Student: The target is mouse Oncostatin-M: NRGCSNSSSQLLSQLQNQANLTGNTESLLEPYIRLQNLNTPDLRAACTQHSVAFPSEDTLRQLSKPHFLSTVYTTLDRVLYQLDALRQKFLKTPAFPKLDSARHNILGIRNNVFCMARLLNHSLEIPEPTQTDSGASRSTTTPDVFNTKIGSCGFLWGYHRFMGSVGRVFREWDDGSTRSRR

The starting minibinder is: MKKTKRKMTKEERKQFKLIYKYALHLAKIYGASEEDYEKLRRLKEYIEEGYSVEEAKEIAKYFLQ

In silico complex, binder last:
Amino acid sequence: NRGCSNSSSQLLSQLQNQANLTGNTESLLEPYIRLQNLNTPDLRAACTQHSVAFPSEDTLRQLSKPHFLSTVYTTLDRVLYQLDALRQKFLKTPAFPKLDSARHNILGIRNNVFCMARLLNHSLEIPEPTQTDSGASRSTTTPDVFNTKIGSCGFLWGYHRFMGSVGRVFREWDDGSTRSRR
Amino acid sequence: MKKTKRKMTKEERKQFKLIYKYALHLAKIYGASEEDYEKLRRLKEYIEEGYSVEEAKEIAKYFLQ
């Protein structure tokens, strides 16, 4: 009921394009690194070492189509929450429009995932509300400010890798790949 | 005076090393006074000695505001 009118082939094509464009690190991560002056080799290395866990590409490839769609949906909900939290931290530093663009794109992807699941007669599993580990960000000491900058960097790194993996999995649907045999 | 406080944990020391590198990077980008470079030198000393957590925090706060 979210305005699903496209065929499954149209949705798949859109999802492939959306994931590919969103997986490009220039869409969000690289602007973030530049904005925060994290662009030395040591700081970039710290960023990738602090990446937030996302489902691996191997894990995504092994999921059935319903579980893959559900996993993408719930992961994108978590990403939306984290992007909103990140925006709160930038209230005094305006003009990070790539963040708003990313949010808009994720909402579109989530809607297309929902529509794909409906066309395949799958109910998306909605996980229980997450525990309140958002309280981990309530520390306000100066090292916590830096940890927040690095943690956000790692999160964005993981997000881009995840979206690249999602795109590659969807492309395998297109070539009659092994995922449909599950 | 520098050693009136508890020893840094391994994690604190690692964190302060990254903060030091970040603050030095900012100083190179935006310029810094001799007083600012003296603060960075003191932070590096605290990190190398592994003590003076509160003094290290104050220097970090100065650069991360």

Tutor: All structures and binding effects here are computed rather than measured, and may be mistaken.

Student: What does Tyr22Ile/Ile29Gln do in the binder's first helix?

Tutor: Predicted affinity falls sharply. Tyr22 hydrogen-bonds to the backbone of target Gln36 and nestles against Asn37, Leu38, Leu43, Phe146 and Lys149, while binder Ile29 touches target Asn37. The variant has no reliable bound structure. Losing the ring is a plausible cause, though either substitution could contribute.

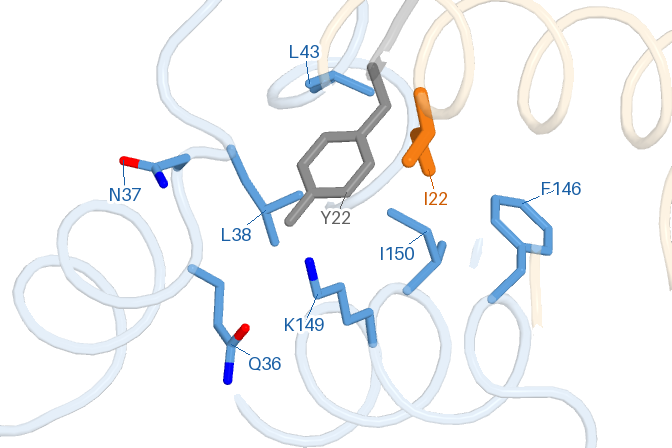
Tyr22Ile is shown near target Gln36, Leu43 and Phe146, with the old side chain gray, the new one orange and target residues blue. These views use one predicted model apiece and draw its polar contacts as dashes; the text counts only contacts that most of the models share.

Student: And Tyr22Val/Lys61Thr?

Tutor: This is expected to hurt badly, so the starting design remains our template. Its placement is uncertain. Valine probably cannot span tyrosine's site, but the variant also replaces Lys61, which rests on target Thr142 from the binder's third helix.

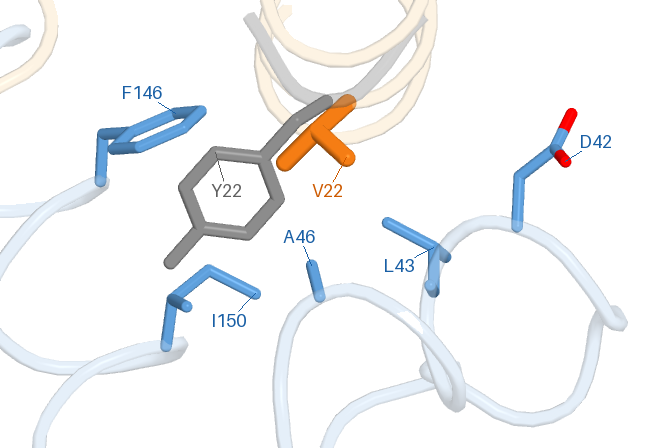
Tyr22Val is shown near target Leu43 and Phe146, with the old binder overlaid on the new pose.

Student: What about Lys61Asp?

Tutor: It ranks better and becomes the template. Lysine's contact with target Thr142 goes, and the shorter, negatively charged aspartate finds no lasting partner in this model, so the contacts leave the gain unexplained.

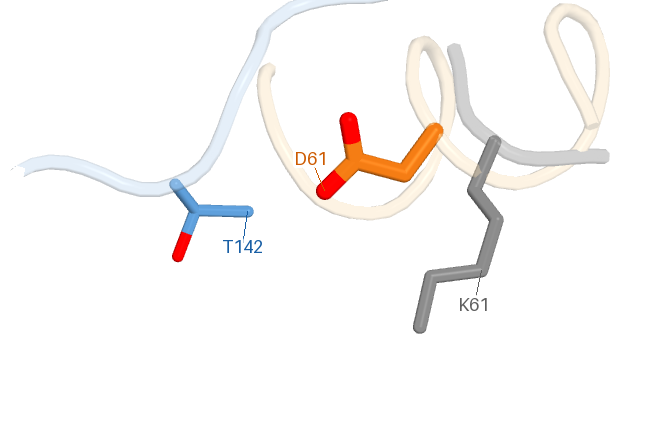
Lys61Asp is shown beside target Thr142.

Student: How does Tyr30Arg fare?

Tutor: Predicted affinity hardly moves, and Tyr30 stays. This first-helix tyrosine hydrogen-bonds to target Asn37, whereas arginine brings its positive charge near target Lys149. The binder shifts, losing some contacts and gaining others, including one from its Lys57 to target Asp144. These changes may offset each other.

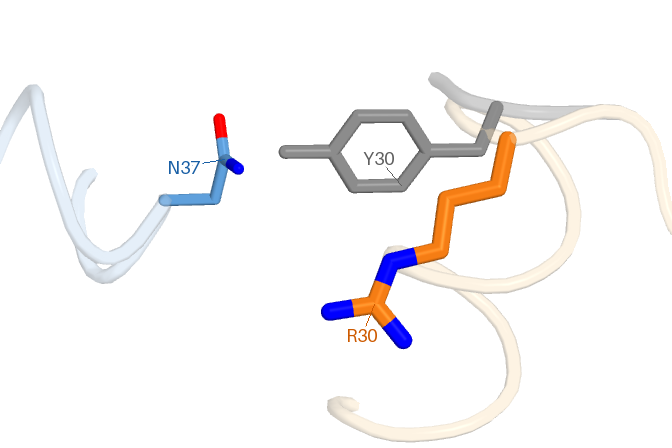
Tyr30Arg is shown beside target Asn37.

Student: What happens with Leu18Met?

Tutor: It is predicted to diminish binding greatly. Leu18, in the first helix, lies against target Asp42, Ala46 and Phe146, and methionine trades Ala46 for Leu43. Binder Gln15 also leaves target Phe146 and Asn147 for Thr142. Branched leucine may seat the helix better than flexible methionine, and it is retained.

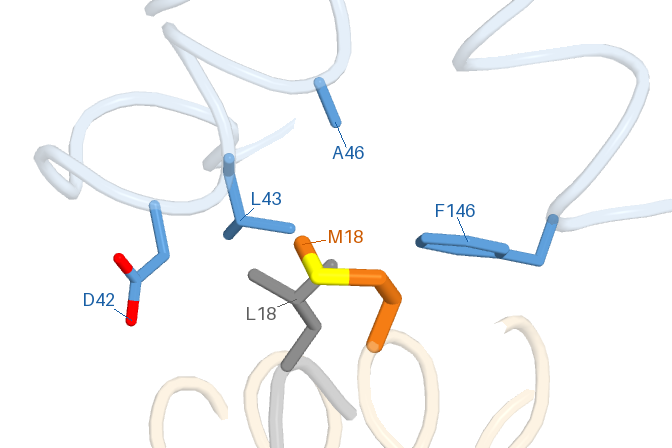
Leu18Met is shown among target Asp42, Leu43, Ala46 and Phe146.

Student: And Lys57Leu, in the third helix?

Tutor: That is expected to help slightly, and it joins Asp61 in the template. Lysine has no consistent partner, while leucine reaches target Pro143. Proline's nonpolar ring suits a hydrophobic neighbor, which could explain the small gain.

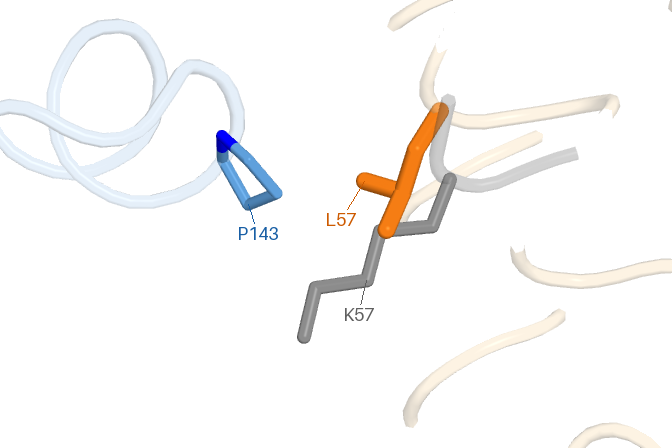
Lys57Leu is shown beside target Pro143.

Student: What if Asp61Lys now restores the original residue there?

Tutor: It ranks worse, so Asp61 stays. In this template, aspartate touches and hydrogen-bonds to target Thr142, while lysine makes no persistent contact. Binder Gln15 also loses its hydrogen bond to target Asn147. Those losses may outweigh a new contact between binder Leu64 and target Pro143.

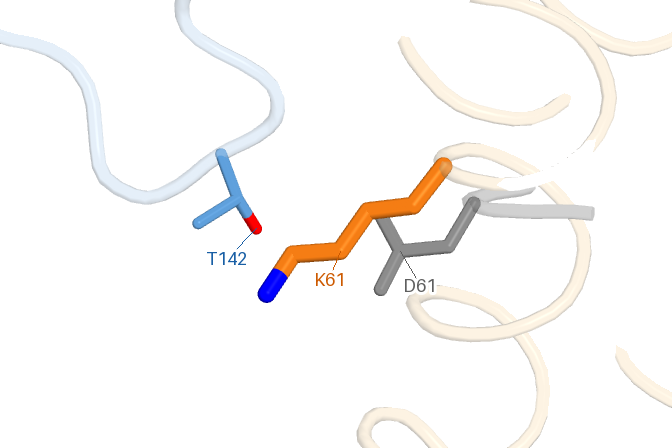
Asp61Lys is shown beside target Thr142.

Student: How about Ser52Arg/Ala60Ile?

Tutor: The pair is about level by the score and is not kept. Binder position 52, in a loop, engages the target with neither side chain. In the third helix, Ile60 rests against target Thr142, which alanine only grazes, but binder Asp61 loses its packing there, so one contact may simply replace another.

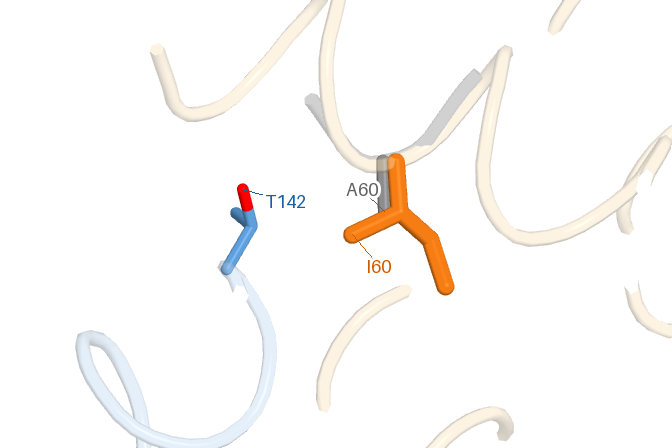
Ala60Ile is shown beside target Thr142.

Student: What comes of Tyr22Ala/Leu57Val?

Tutor: Predicted affinity falls steeply, leaving the template unchanged. Alanine removes the ring and hydroxyl that serve the target patch around Gln36 and Phe146, and valine shortens the side chain facing target Pro143. No dependable pose emerges. Earlier variants point toward Tyr22, but its effect is not isolated here.

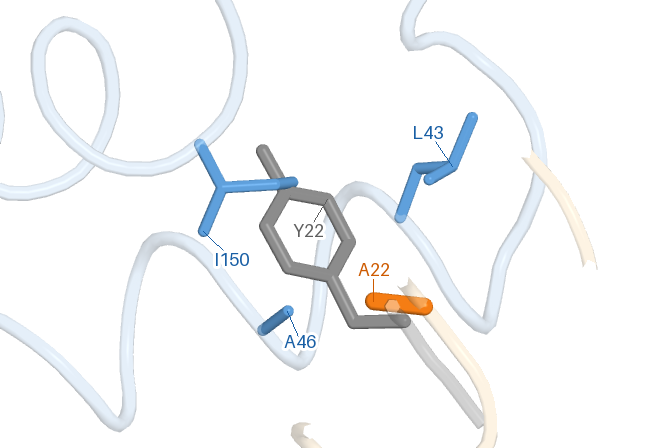
Tyr22Ala is shown near target Leu43, Ala46 and Ile150, with the old binder overlaid on the new pose.

Student: And Glu54Asp/Ala60Ile?

Tutor: This is predicted to boost binding slightly, and both substitutions enter the template. Binder position 54, in the third helix, has no stable target contact before or after. Ile60 again settles against target Thr142 as binder Asp61 loses packing there. Since Ala60Ile gives no net gain alongside Ser52Arg, neither substitution can take sole credit.

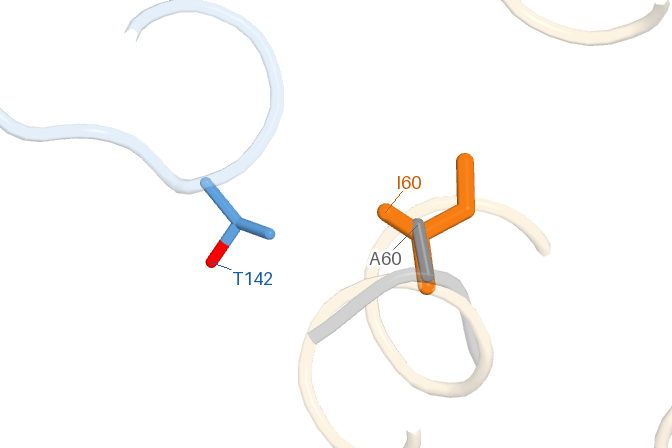
Ala60Ile is shown with target Thr142.

Student: What does His25Tyr/Leu64Phe do?

Tutor: It ranks far worse and is dropped. In the first helix, Tyr25 preserves histidine's contacts with target Asn37 and Thr40 and its hydrogen bond to Asn39. In the third, Leu64 touches target Thr142, but Phe64 meets Pro143. Binder Ile60 makes the same switch, and binder Leu57 loses its contact. The bulky phenylalanine may disturb this packing, although His25Tyr could also be responsible.

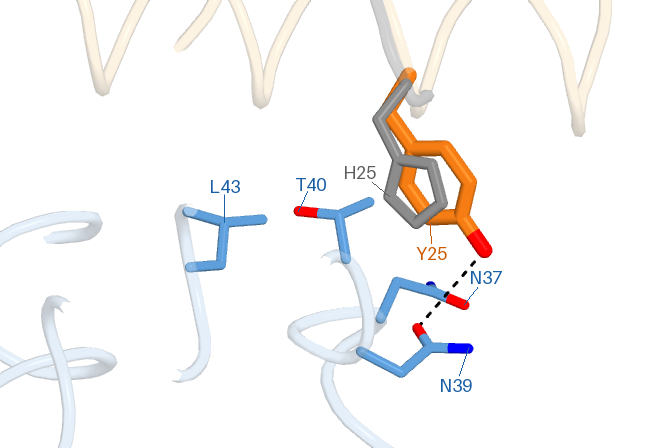
His25Tyr is shown near target Asn37, Asn39 and Thr40.

Student: What about Tyr22Glu alone?

Tutor: It is expected to hurt severely, so Tyr22 stays. The tyrosine bridges target Gln36, Asn37, Leu38, Leu43 and Phe146, whereas the variant cannot be placed with confidence. This isolates position 22. A charged carboxylate is probably a poor replacement for an aromatic ring among leucines and phenylalanine.

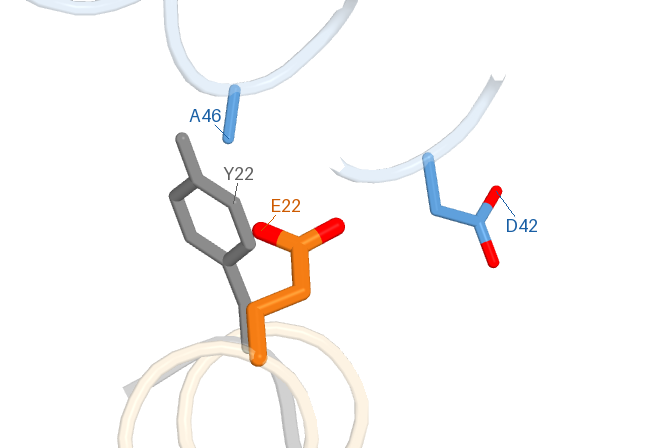
Tyr22Glu is shown near target Asp42 and Ala46, with the old binder overlaid on the new pose.

Student: How does Asp61Lys fare on the current template?

Tutor: It ranks about the same this time, and Asp61 is retained. Lysine gives up the hydrogen bond and only brushes target Thr142, but binder Gln15 and Phe16 gain contacts with target Pro143, perhaps compensating. Aspartate's advantage seems to depend on its surroundings, which now include binder Asp54 and Ile60.

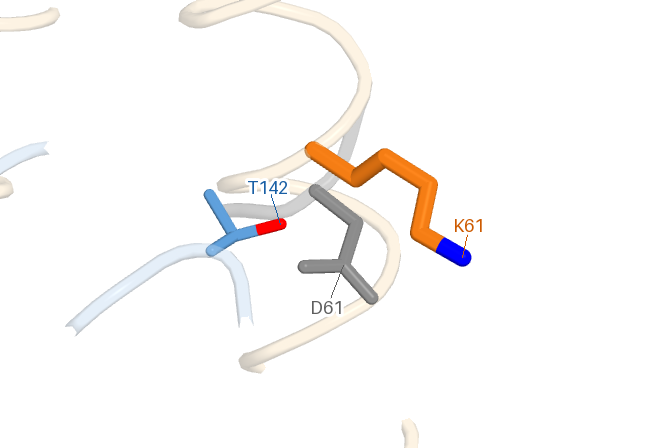
Asp61Lys is shown with target Thr142.

Student: And Ile19Val, in the first helix?

Tutor: Predicted affinity is essentially unchanged, so the template stands. The smaller valine still reaches target Pro143 and Phe146. Elsewhere, binder Glu12 gains a hydrogen bond to target Thr141 while binder Leu57 and Ile60 lose their contacts, possibly an even exchange.

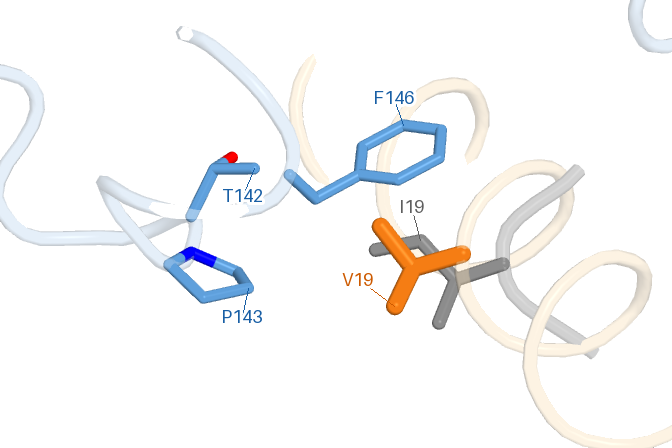
Ile19Val is shown near target Thr142, Pro143 and Phe146.

Student: What about Ile19Leu?

Tutor: It roughly ties with the template and is not adopted. Leucine covers target Pro143 and Phe146 as isoleucine does, suggesting that this position accepts several branched hydrophobic shapes.

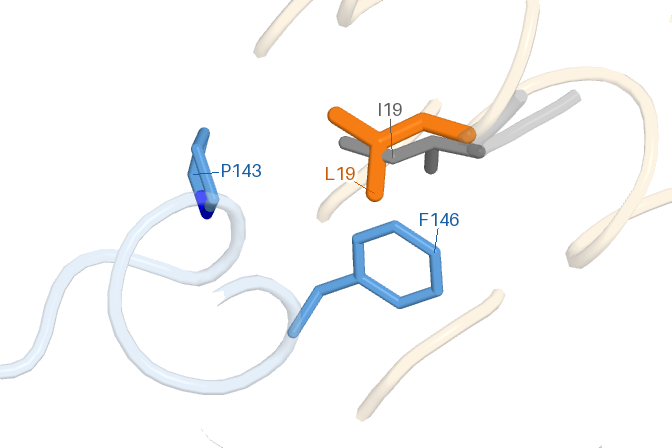
Ile19Leu is shown beside target Pro143 and Phe146.

Student: And Ile19Lys/Tyr22His?

Tutor: That variant is far inferior by the score and is set aside. Lys19 keeps target Phe146 and forms a salt bridge with Asp144, but loses Pro143. His22 hydrogen-bonds to target Lys149 and the backbone of Asn37, but lacks tyrosine's contacts with Gln36 and Leu38. Binder Leu18, Leu57 and Ile60 also lose packing. The new polar bonds apparently cannot repay these losses, though the two substitutions cannot be judged separately.

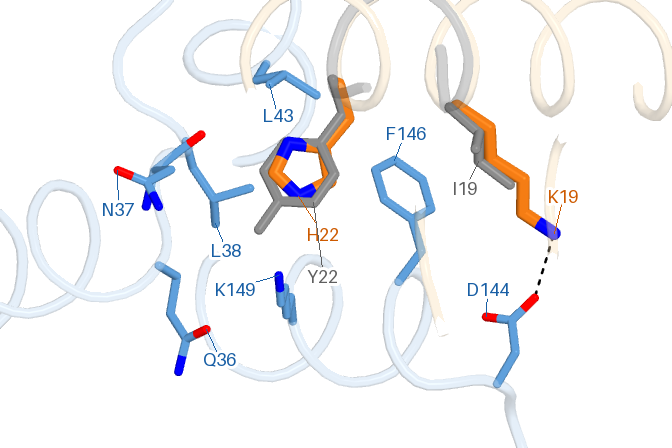
Ile19Lys/Tyr22His is shown near target Gln36, Asn37, Asp144, Phe146 and Lys149.

Student: Which design is best overall?

Tutor: The one carrying Glu54Asp/Lys57Leu/Ala60Ile/Lys61Asp, all in the third helix. It ranks far better than the start, and its interface is predicted with moderate confidence.

Its sequence is: MKKTKRKMTKEERKQFKLIYKYALHLAKIYGASEEDYEKLRRLKEYIEEGYSVDEALEIIDYFLQ

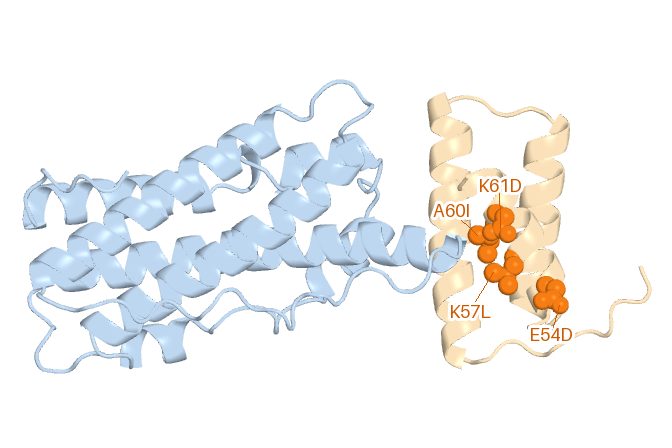
The final complex is shown with the target pale blue, the binder pale orange and side chains that differ from the start as orange spheres.

Student: So what does this target want from a binder?

Tutor: The predictions favor a first helix built around Tyr22, which packs among target Leu38, Leu43 and Phe146 and hydrogen-bonds to the backbone of Gln36. Beside it, they favor leucine at binder position 18 and isoleucine, leucine or valine at 19, both against target Phe146.

Polar contacts surround this center: binder Gln15, His25 and Tyr30 hydrogen-bond to target Asn147, Asn39 and Asn37, respectively, and binder Lys21 forms a salt bridge with target Asp42. Their individual value is less clear, and position 30 tolerates arginine.

On the third helix, the favored design sets nonpolar Leu57, Ile60 and Leu64 against target Thr142 and Pro143, with Asp61 helpful in some backgrounds. The predictions argue against methionine at binder position 18, the His25Tyr/Leu64Phe pair and, most consistently, replacing Tyr22: every variant lacking it ranks far worse.